Student: The target is the probable transcription termination protein NusA, from Archaea.

Target sequence: MLKKNIKIDREAMELISLFNNISGAIIKDCLIFKSPENGSEIIIFLVKEEDVGKAIGKAGEHVKDLKSKLQKKIDVIAFSEDLNHFIQNILQTTKNSIIVQNIEIKESINQKKTVIITVRPQDRGKAIGKDGSMIRKIKELVLRYFEVDNVIINTKNV

Starting minibinder sequence: MDIIQILVKARRRRERYGLSDRRLYRQFRRRLEGKMSRREARELFRAFIRVLSGKEPVDIDRFSL

Folding the sequences together gives this model.
């Protein structure tokens, strides 16, 4: 289910090199996410999970340094080969507490795979984000690394 | 060690020391000796040079250690 053929271009290589030099963290990938909320660019670094603290630095010093140098928002996300764990890592970037009740994959007759993230009704808005910014970030990251076709947010009656 | 770390190190050394492609390749190949075939190491280095020139990205999953 994990995708192959992740490609690294010149800009990604430059950014990975810079962050590795500043932090010493093992960087697995880098991409630029254009937020639908205001069109701003967020540089997303996928890091080895045990290196997240090293990447961020004491009191966030490395991220602050990068943000100052690049004049762009920086997200540091722990990479995981486990879909559930990876989605949890992405959701932690919001600073909002979102309780994920379930994550499942449903396959349609035409073999399209949809990841369904079930959250509490009160967390739906946080999981979607302003102008769909969070769900689009989740989709872009999940579709990049996992062989699935879509990601949706669902809520479940108790 | 993974492929991205190898490439990052090669890029840093080229930038820091101004190494020619030939000298950079020699260091690159030596680091990969016993871990990757000579043919694969050469192919990876060529892909790396194309990335630095901005011509095309490298598909790191095509290479293994």
């Amino acid at each position: 289910m994990l995708k192959k053929n992740i490609k690294i271009d010149r800009e990604a290589m430059e950014l990975i090199s810079l962050f590795n030099n500043i932090s010493g963290a093992i960087i697995k990938d880098c991409l630029i996410f254009k937020s639908p909320e205001n069109g701003s660019e967020i540089i997303i670094f996928l890091v080895k999970e045990e290196d997240v603290g090293k990447a961020i630095g004491k009191a966030g010093e490395h991220v602050k340094d990068l943000k100052s140098k690049l004049q762009k928002k920086i997200d540091v996300i722990a990479f995981s080969e486990d879909l559930n764990h990876f989605i949890q890592n992405i959701l932690q970037t919001t600073k909002n507490s979102i309780i994920v009740q379930n994550i499942e994959i449903k396959e349609s007759i035409n073999q399209k795979k949809t990841v369904i993230i079930t959250v509490r009704p009160q967390d739906r808005g946080k999981a979607i984000g302003k102008d769909g910014s969070m769900i689009r970030k989740i989709k872009e990251l999940v579709l990049r690394y996992f062989e699935v076709d879509n990601v949706i947010i669902n809520t479940k009656n108790v | 060690m993974d492929i991205i770390q190898i490439l990052v190190k090669a890029r840093r050394r080229r930038e820091r020391y101004g190494l020619s492609d030939r000298r950079l390749y020699r260091q690159f190949r030596r680091r990969l000796e016993g871990k990757m075939s000579r043919r694969e190491a050469r192919e990876l280095f060529r892909a790396f040079i194309r990335v630095l020139s901005g011509k095309e990205p490298v598909d790191i999953d095509r290479f293994s250690l």

Tutor: All the structures and binding effects we discuss are computed predictions, and none is a measurement.

Student: The binder's loop residue Asp61 touches target Lys4 and Asn5 and hydrogen-bonds to the backbone of Asn5 and Ile6. What does Asp61→Ala do?

Tutor: It is predicted to diminish binding sharply, so the starting sequence remains our working design. No reliable bound structure emerges. Alanine's side chain cannot accept hydrogen bonds, so the binder's tail may lose an anchor.

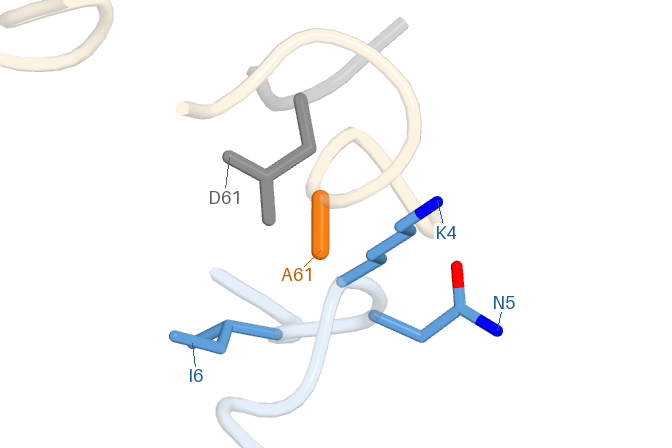
Asp61→Ala beside target Lys4, Asn5 and Ile6, with the old side chain gray, the new one orange and target residues blue. The close-ups each come from a single predicted structure, whose polar contacts are dashed; a bond that most other predictions lack is treated as absent in the text.

Student: What about Val51→Trp + Asp59→Ile? Val51, in the third helix, rests against target Asp9 and Arg10, while Asp59 meets target Asn5 and Lys7.

Tutor: This mutant is expected to reduce affinity greatly and is dropped. Its placement on the target is uncertain. Tryptophan may be too bulky, or isoleucine may suit its polar neighbors poorly.

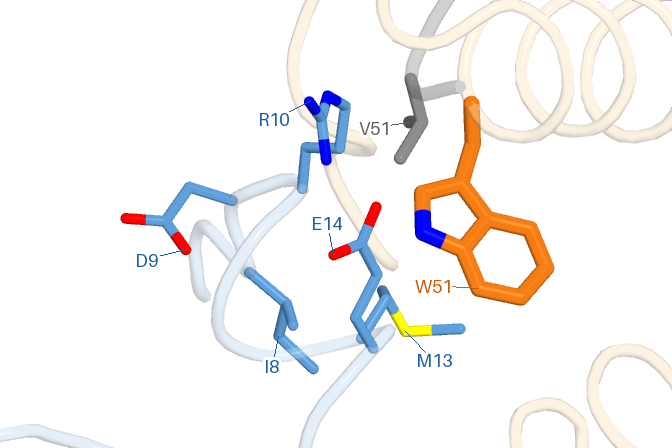
Val51→Trp near target Asp9, Arg10 and Met13.

Student: Binder Val58 pairs its backbone with target Ile8 and also leans against that residue. How does Val58→Ile fare?

Tutor: It is predicted to boost binding and enters the working design. Both interactions persist, although binder Ile4 and Val51 lose some packing. The extra carbon plausibly fills the hydrophobic space beside target Ile8 better.

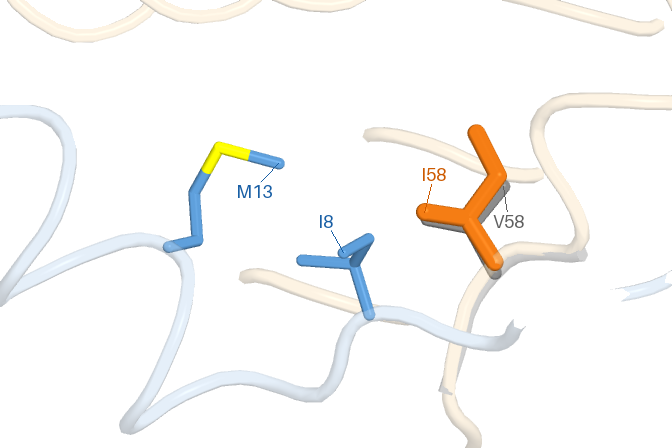
Val58→Ile beside target Ile8 and Met13.

Student: And Leu52→Gln + Ile58→Leu? Leu52's backbone hydrogen-bonds to target Arg10, and Ile58 has those interactions with target Ile8.

Tutor: The pair is expected to reduce affinity, so neither stays. Leu58 keeps the backbone bond but loses the packing, and Gln52 only grazes Arg10. Binder Arg11 also lets go of target Ser17. Side-chain shape may matter at 58, though either mutation could be responsible.

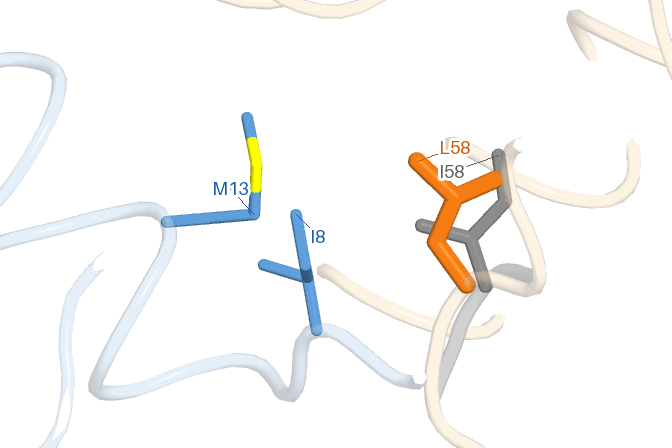
Ile58→Leu beside target Ile8 and Met13.

Student: What happens with Arg12→Gln + Ser37→Arg? Arg12, in the first helix, hydrogen-bonds to target Asn20 and Asn21; loop residue Ser37 has no lasting target contact.

Tutor: Together they are predicted to boost binding, and both carry forward. Gln12 bonds to target Asn20 and the backbone of Ser17, while Arg37 remains unengaged. A shorter, neutral amide may fit this polar patch better, but its effect is not isolated.

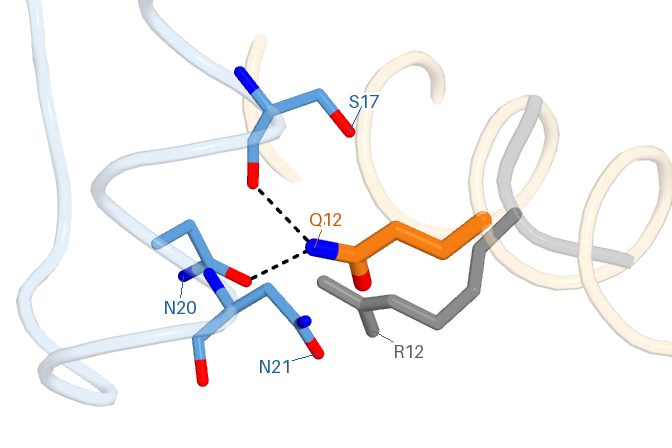
Arg12→Gln with target Ser17, Asn20 and Asn21.

Student: Consider Ser53→Glu + Asp59→Asn. Ser53 just brushes target Arg10, and Asp59 lies against target Asn5 and Lys7.

Tutor: This is expected to enhance affinity and becomes the working design. Asn59 touches Asn5 and now hydrogen-bonds to it, perhaps because an amide can donate as well as accept. Glu53 hardly reaches Arg10, though their opposite charges might also help.

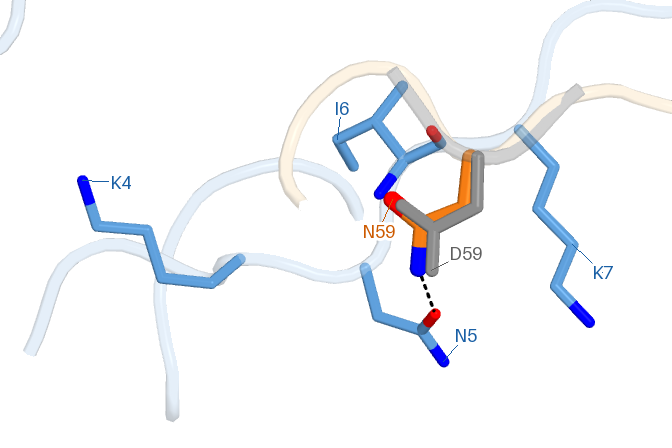
Asp59→Asn among target Lys4, Asn5, Ile6 and Lys7.

Student: What does Asp61→Ala do in this background? The aspartate still touches target Lys4 and bonds to the backbone of Asn5 and Ile6.

Tutor: Predicted binding is about unchanged, and the working design keeps Asp61. Alanine retains only the Lys4 contact, but binder Asn59 gains a bond to that residue's backbone, and the first helix adds contacts. The accumulated mutations seem to make the aspartate dispensable.

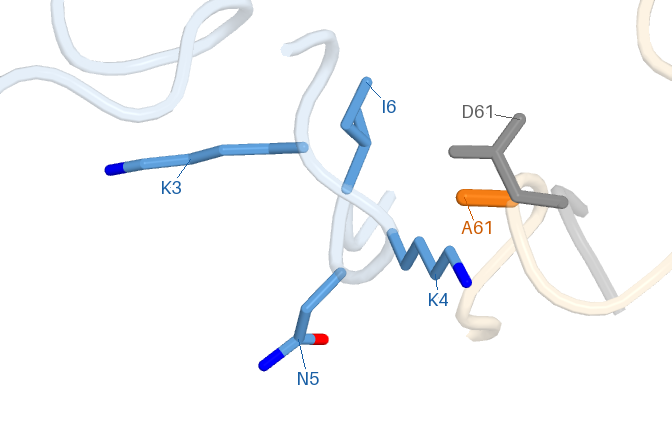
Asp61→Ala alongside target Lys3 through Ile6.

Student: Binder Lys9, in the first helix, skims target Asn20. What about Lys9→Ser?

Tutor: Expected affinity stays roughly level, so it is not adopted. Serine makes no persistent contact, while binder Gln12 gains a bond to target Asn21. Position 9 appears peripheral.

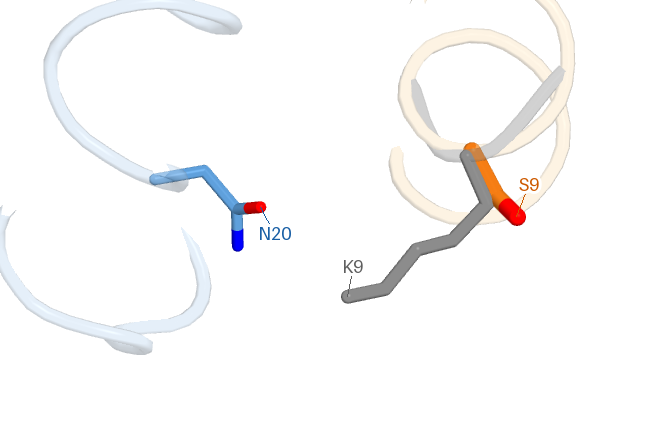
Lys9→Ser near target Asn20.

Student: How about Gln12→Ala + Ile60→Phe? Gln12 bonds to target Ser17 and Asn20, and Ile60 in the tail lightly touches target Ile6 and Ile8.

Tutor: The combination is predicted to diminish binding severely and is discarded. Phe60 contacts both isoleucines and pairs its backbone with Ile6, but Ala12 disengages. Binder Ile58 also loses its packing, and Asn59 releases target Asn5. Removing the amide, crowding the tail, or both may outweigh the new contacts.

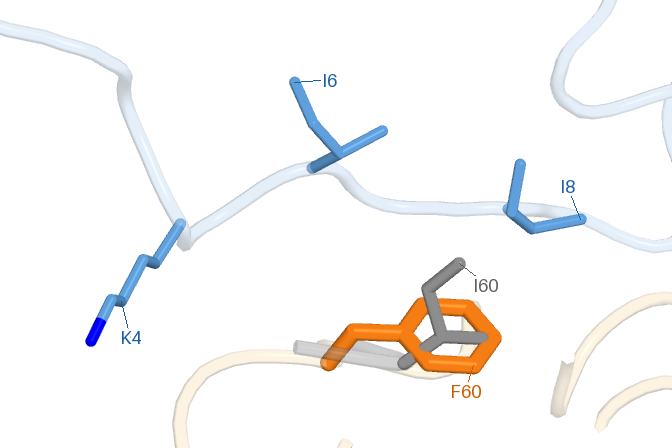
Ile60→Phe with target Lys4, Ile6 and Ile8.

Student: And Glu53→Ile + Gly54→Ser? Both old residues sit where the third helix ends, in faint contact with target Arg10.

Tutor: They are expected to reduce affinity greatly, so the working design stands. Neither replacement holds the target, and binder Val51 loses target Asp9, though other contacts appear. That hardly explains so large a drop; the lost charge or glycine's backbone freedom might matter.

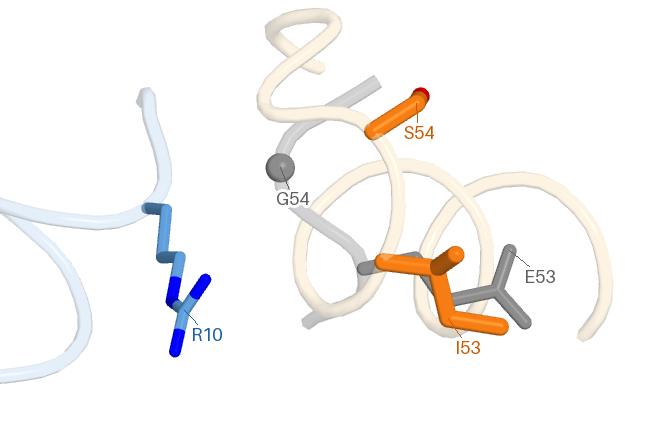
Glu53→Ile + Gly54→Ser near target Arg10.

Student: What comes of Ile4→Val + Asp61→Ala? Ile4, in the first helix, touches target Lys28. Asp61 meets target Lys4 and bonds to the backbone of Asn5 and Ile6.

Tutor: This mutant is predicted to boost binding, and both mutations are kept. Val4 nestles among target Ile8, Ile16 and Lys28, while Ala61 touches target Lys4 and Ile6. Since Asp61→Ala alone is neutral in the same background, valine probably makes the difference, alone or in concert with alanine. Its smaller size may let the helix settle more snugly.

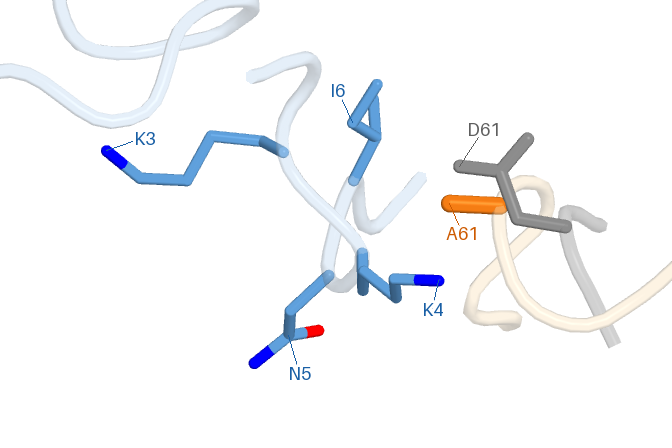
Asp61→Ala next to target Lys3, Lys4, Asn5 and Ile6.

Student: Binder Ile60 now sits against target Ile6 and Ile8, with a backbone-to-backbone bond to Ile6. What does Ile60→Ala do?

Tutor: It is expected to reduce affinity steeply, so isoleucine stays. Alanine scarcely reaches Ile6, and both packing and backbone bond disappear. The larger side chain apparently buries hydrophobic surface while holding the backbone in position.

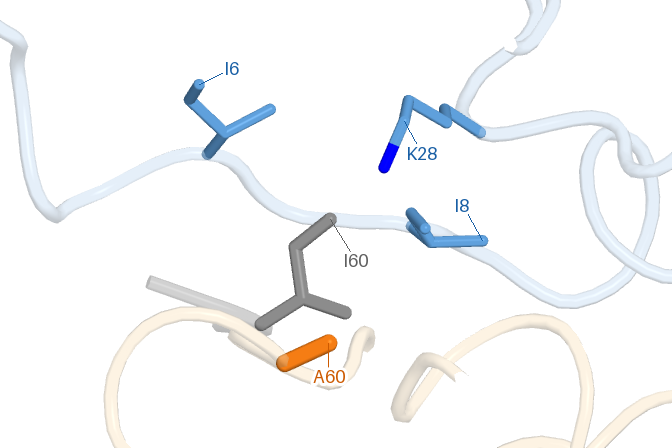
Ile60→Ala with target Ile6, Ile8 and Lys28.

Student: What about Leu52→Lys + Ile60→Ala? Leu52 now only grazes target Arg10, while Ile60 holds those two target isoleucines.

Tutor: This too is predicted to diminish binding heavily and is set aside. Lys52 and Ala60 make only marginal contact, and binder Arg11 loses target Ser17. The alanine alone could account for the drop, and lysine offers no evident rescue.

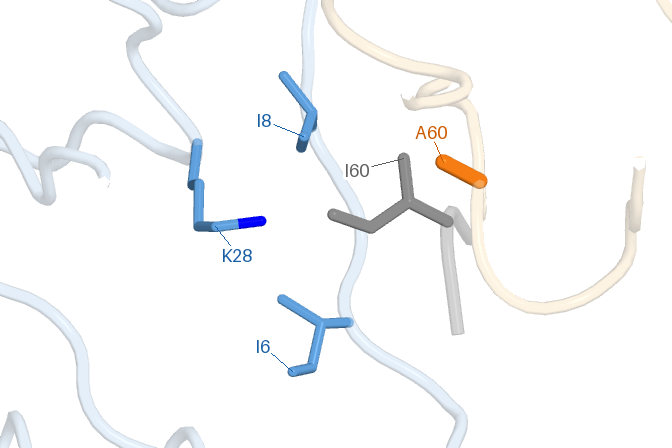
Ile60→Ala in the double mutant, near target Ile6, Ile8 and Lys28.

Student: Take Val8→Leu + Val51→Ala. Val8 lies against the target helix at Ile16, Ser17 and Asn20, and Val51 against target Asp9 and Arg10.

Tutor: The pair is expected to reduce affinity by a wide margin, so both valines remain. Leu8 keeps the same partners, but Ala51 retains only glancing contacts. Binder Val4, Leu7 and Arg11 each lose some packing. Leucine may wedge the first helix outward, alanine may leave a gap, or both.

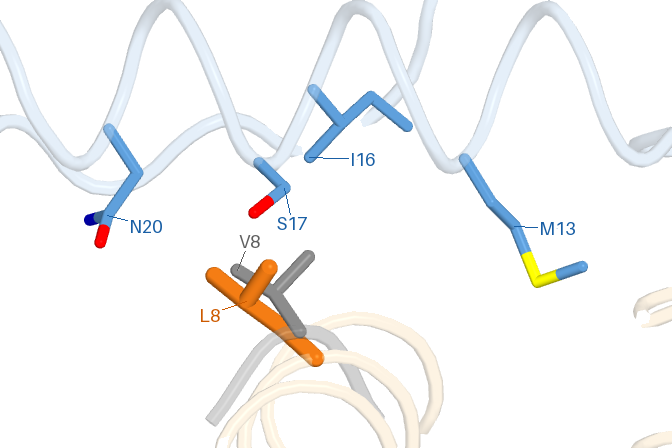
Val8→Leu facing target Met13, Ile16, Ser17 and Asn20.

Student: How does Ile58→Asp + Ala61→Met turn out? Ile58 has its packing and backbone bond with target Ile8, and Ala61 touches target Lys4 and Ile6.

Tutor: It is predicted to diminish binding drastically and is not kept. With no trustworthy bound arrangement, the new contacts are unknown. Burying a charge against Ile8 would probably be costly, and methionine's bulk could contribute.

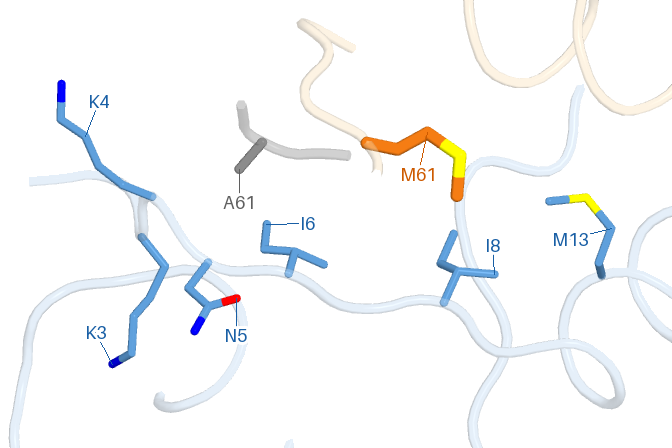
Ala61→Met, overlaid on the working design's pose, near target Lys4, Asn5 and Ile6.

Student: And Asp2→Ser + Leu52→Phe? Asp2, just before the first helix, forms a salt bridge with target Lys28, and Leu52 brushes target Arg10.

Tutor: These are expected to reduce affinity, and neither carries forward. Phe52 gains a backbone bond to Arg10 and contact with target Met13, but Ser2 merely skims target Ile26. Losing the salt bridge, along with binder Gln12's bonds to target Ser17, may cost more than the ring supplies.

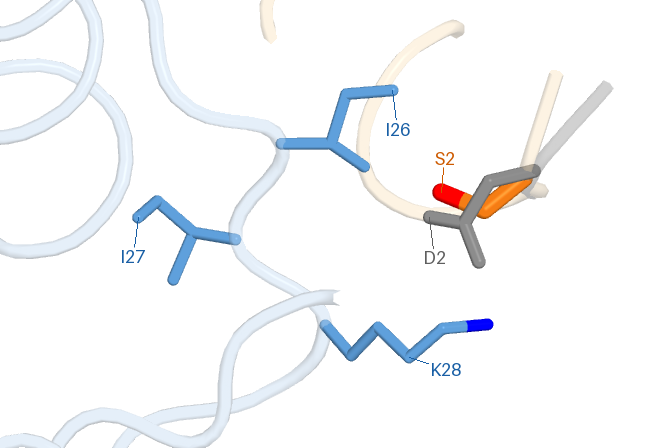
Asp2→Ser beside target Ile26, Ile27 and Lys28.

Student: What about Gln5→Ile + Leu7→Met in the first helix? Gln5 leans on target Ile26, and Leu7 on target Met13.

Tutor: Predicted binding barely moves, so the working design is unchanged. Met7 still meets Met13, while Ile5 only lightly touches target Asn20 and Ile26. Methionine seems a fair substitute for leucine, although opposing effects could cancel.

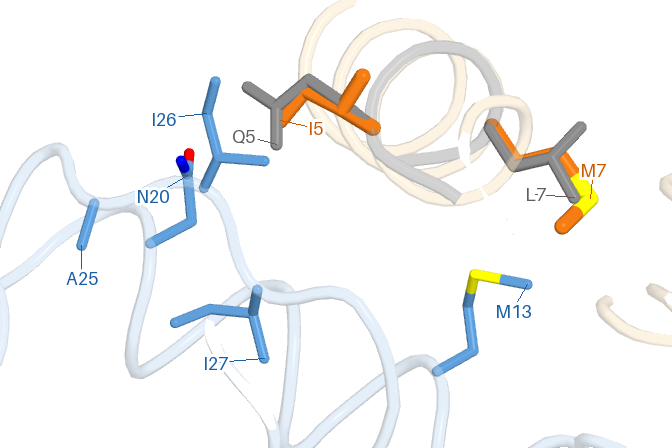
Gln5→Ile + Leu7→Met with target Met13, Asn20 and Ile26.

Student: Which design is best overall?

Tutor: The one carrying Ile4→Val + Arg12→Gln + Ser37→Arg + Ser53→Glu + Val58→Ile + Asp59→Asn + Asp61→Ala. Together these are expected to enhance affinity greatly over the start, and the interface is modelled with confidence.

Its sequence: MDIVQILVKARQRRERYGLSDRRLYRQFRRRLEGKMRRREARELFRAFIRVLEGKEPINIARFSL

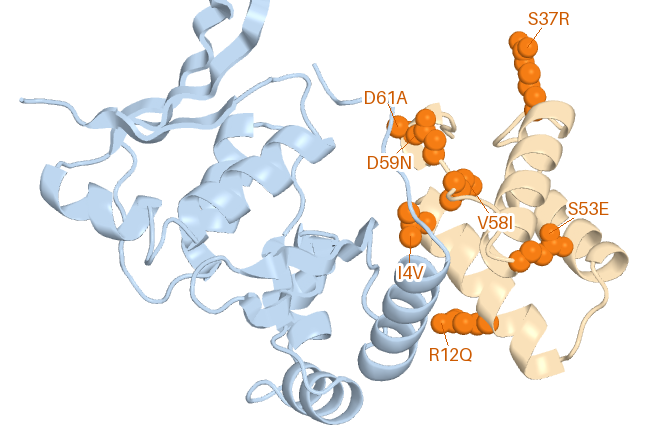
The final complex, with the target pale blue, the binder pale orange and side chains that differ from the start as orange spheres.

Student: So what does this target want from a binder?

Tutor: The predictions favor a tail that pairs its backbone with target Ile6 and Ile8 and covers them with branched hydrophobic side chains. Binder Ile58 and Ile60 have the clearest support, each from a single mutation. Between them, Asn59 offers an amide to target Asn5 and the nearby backbone. Alanine at binder position 61 is tolerated only after other mutations are in place.

On the binder's first helix, they favor compact valines at 4 and 8 around target Ile16, and a hydrophobic residue at 7 against target Met13. Binder Arg11 and Gln12 supply hydrogen bonds to the target's polar patch of Ser17, Asn20 and Asn21. Binder Asp2 pairs with target Lys28, and binder Val51 rests on target Asp9 and Arg10.

They disfavor trimming binder Ile60 to alanine. Less certainly, since the evidence comes from paired mutations, they disfavor a charge at 58, extra bulk at 8, a much larger or smaller residue at 51, and losing Asp2, the polar side chain at 12, or Glu53 and Gly54.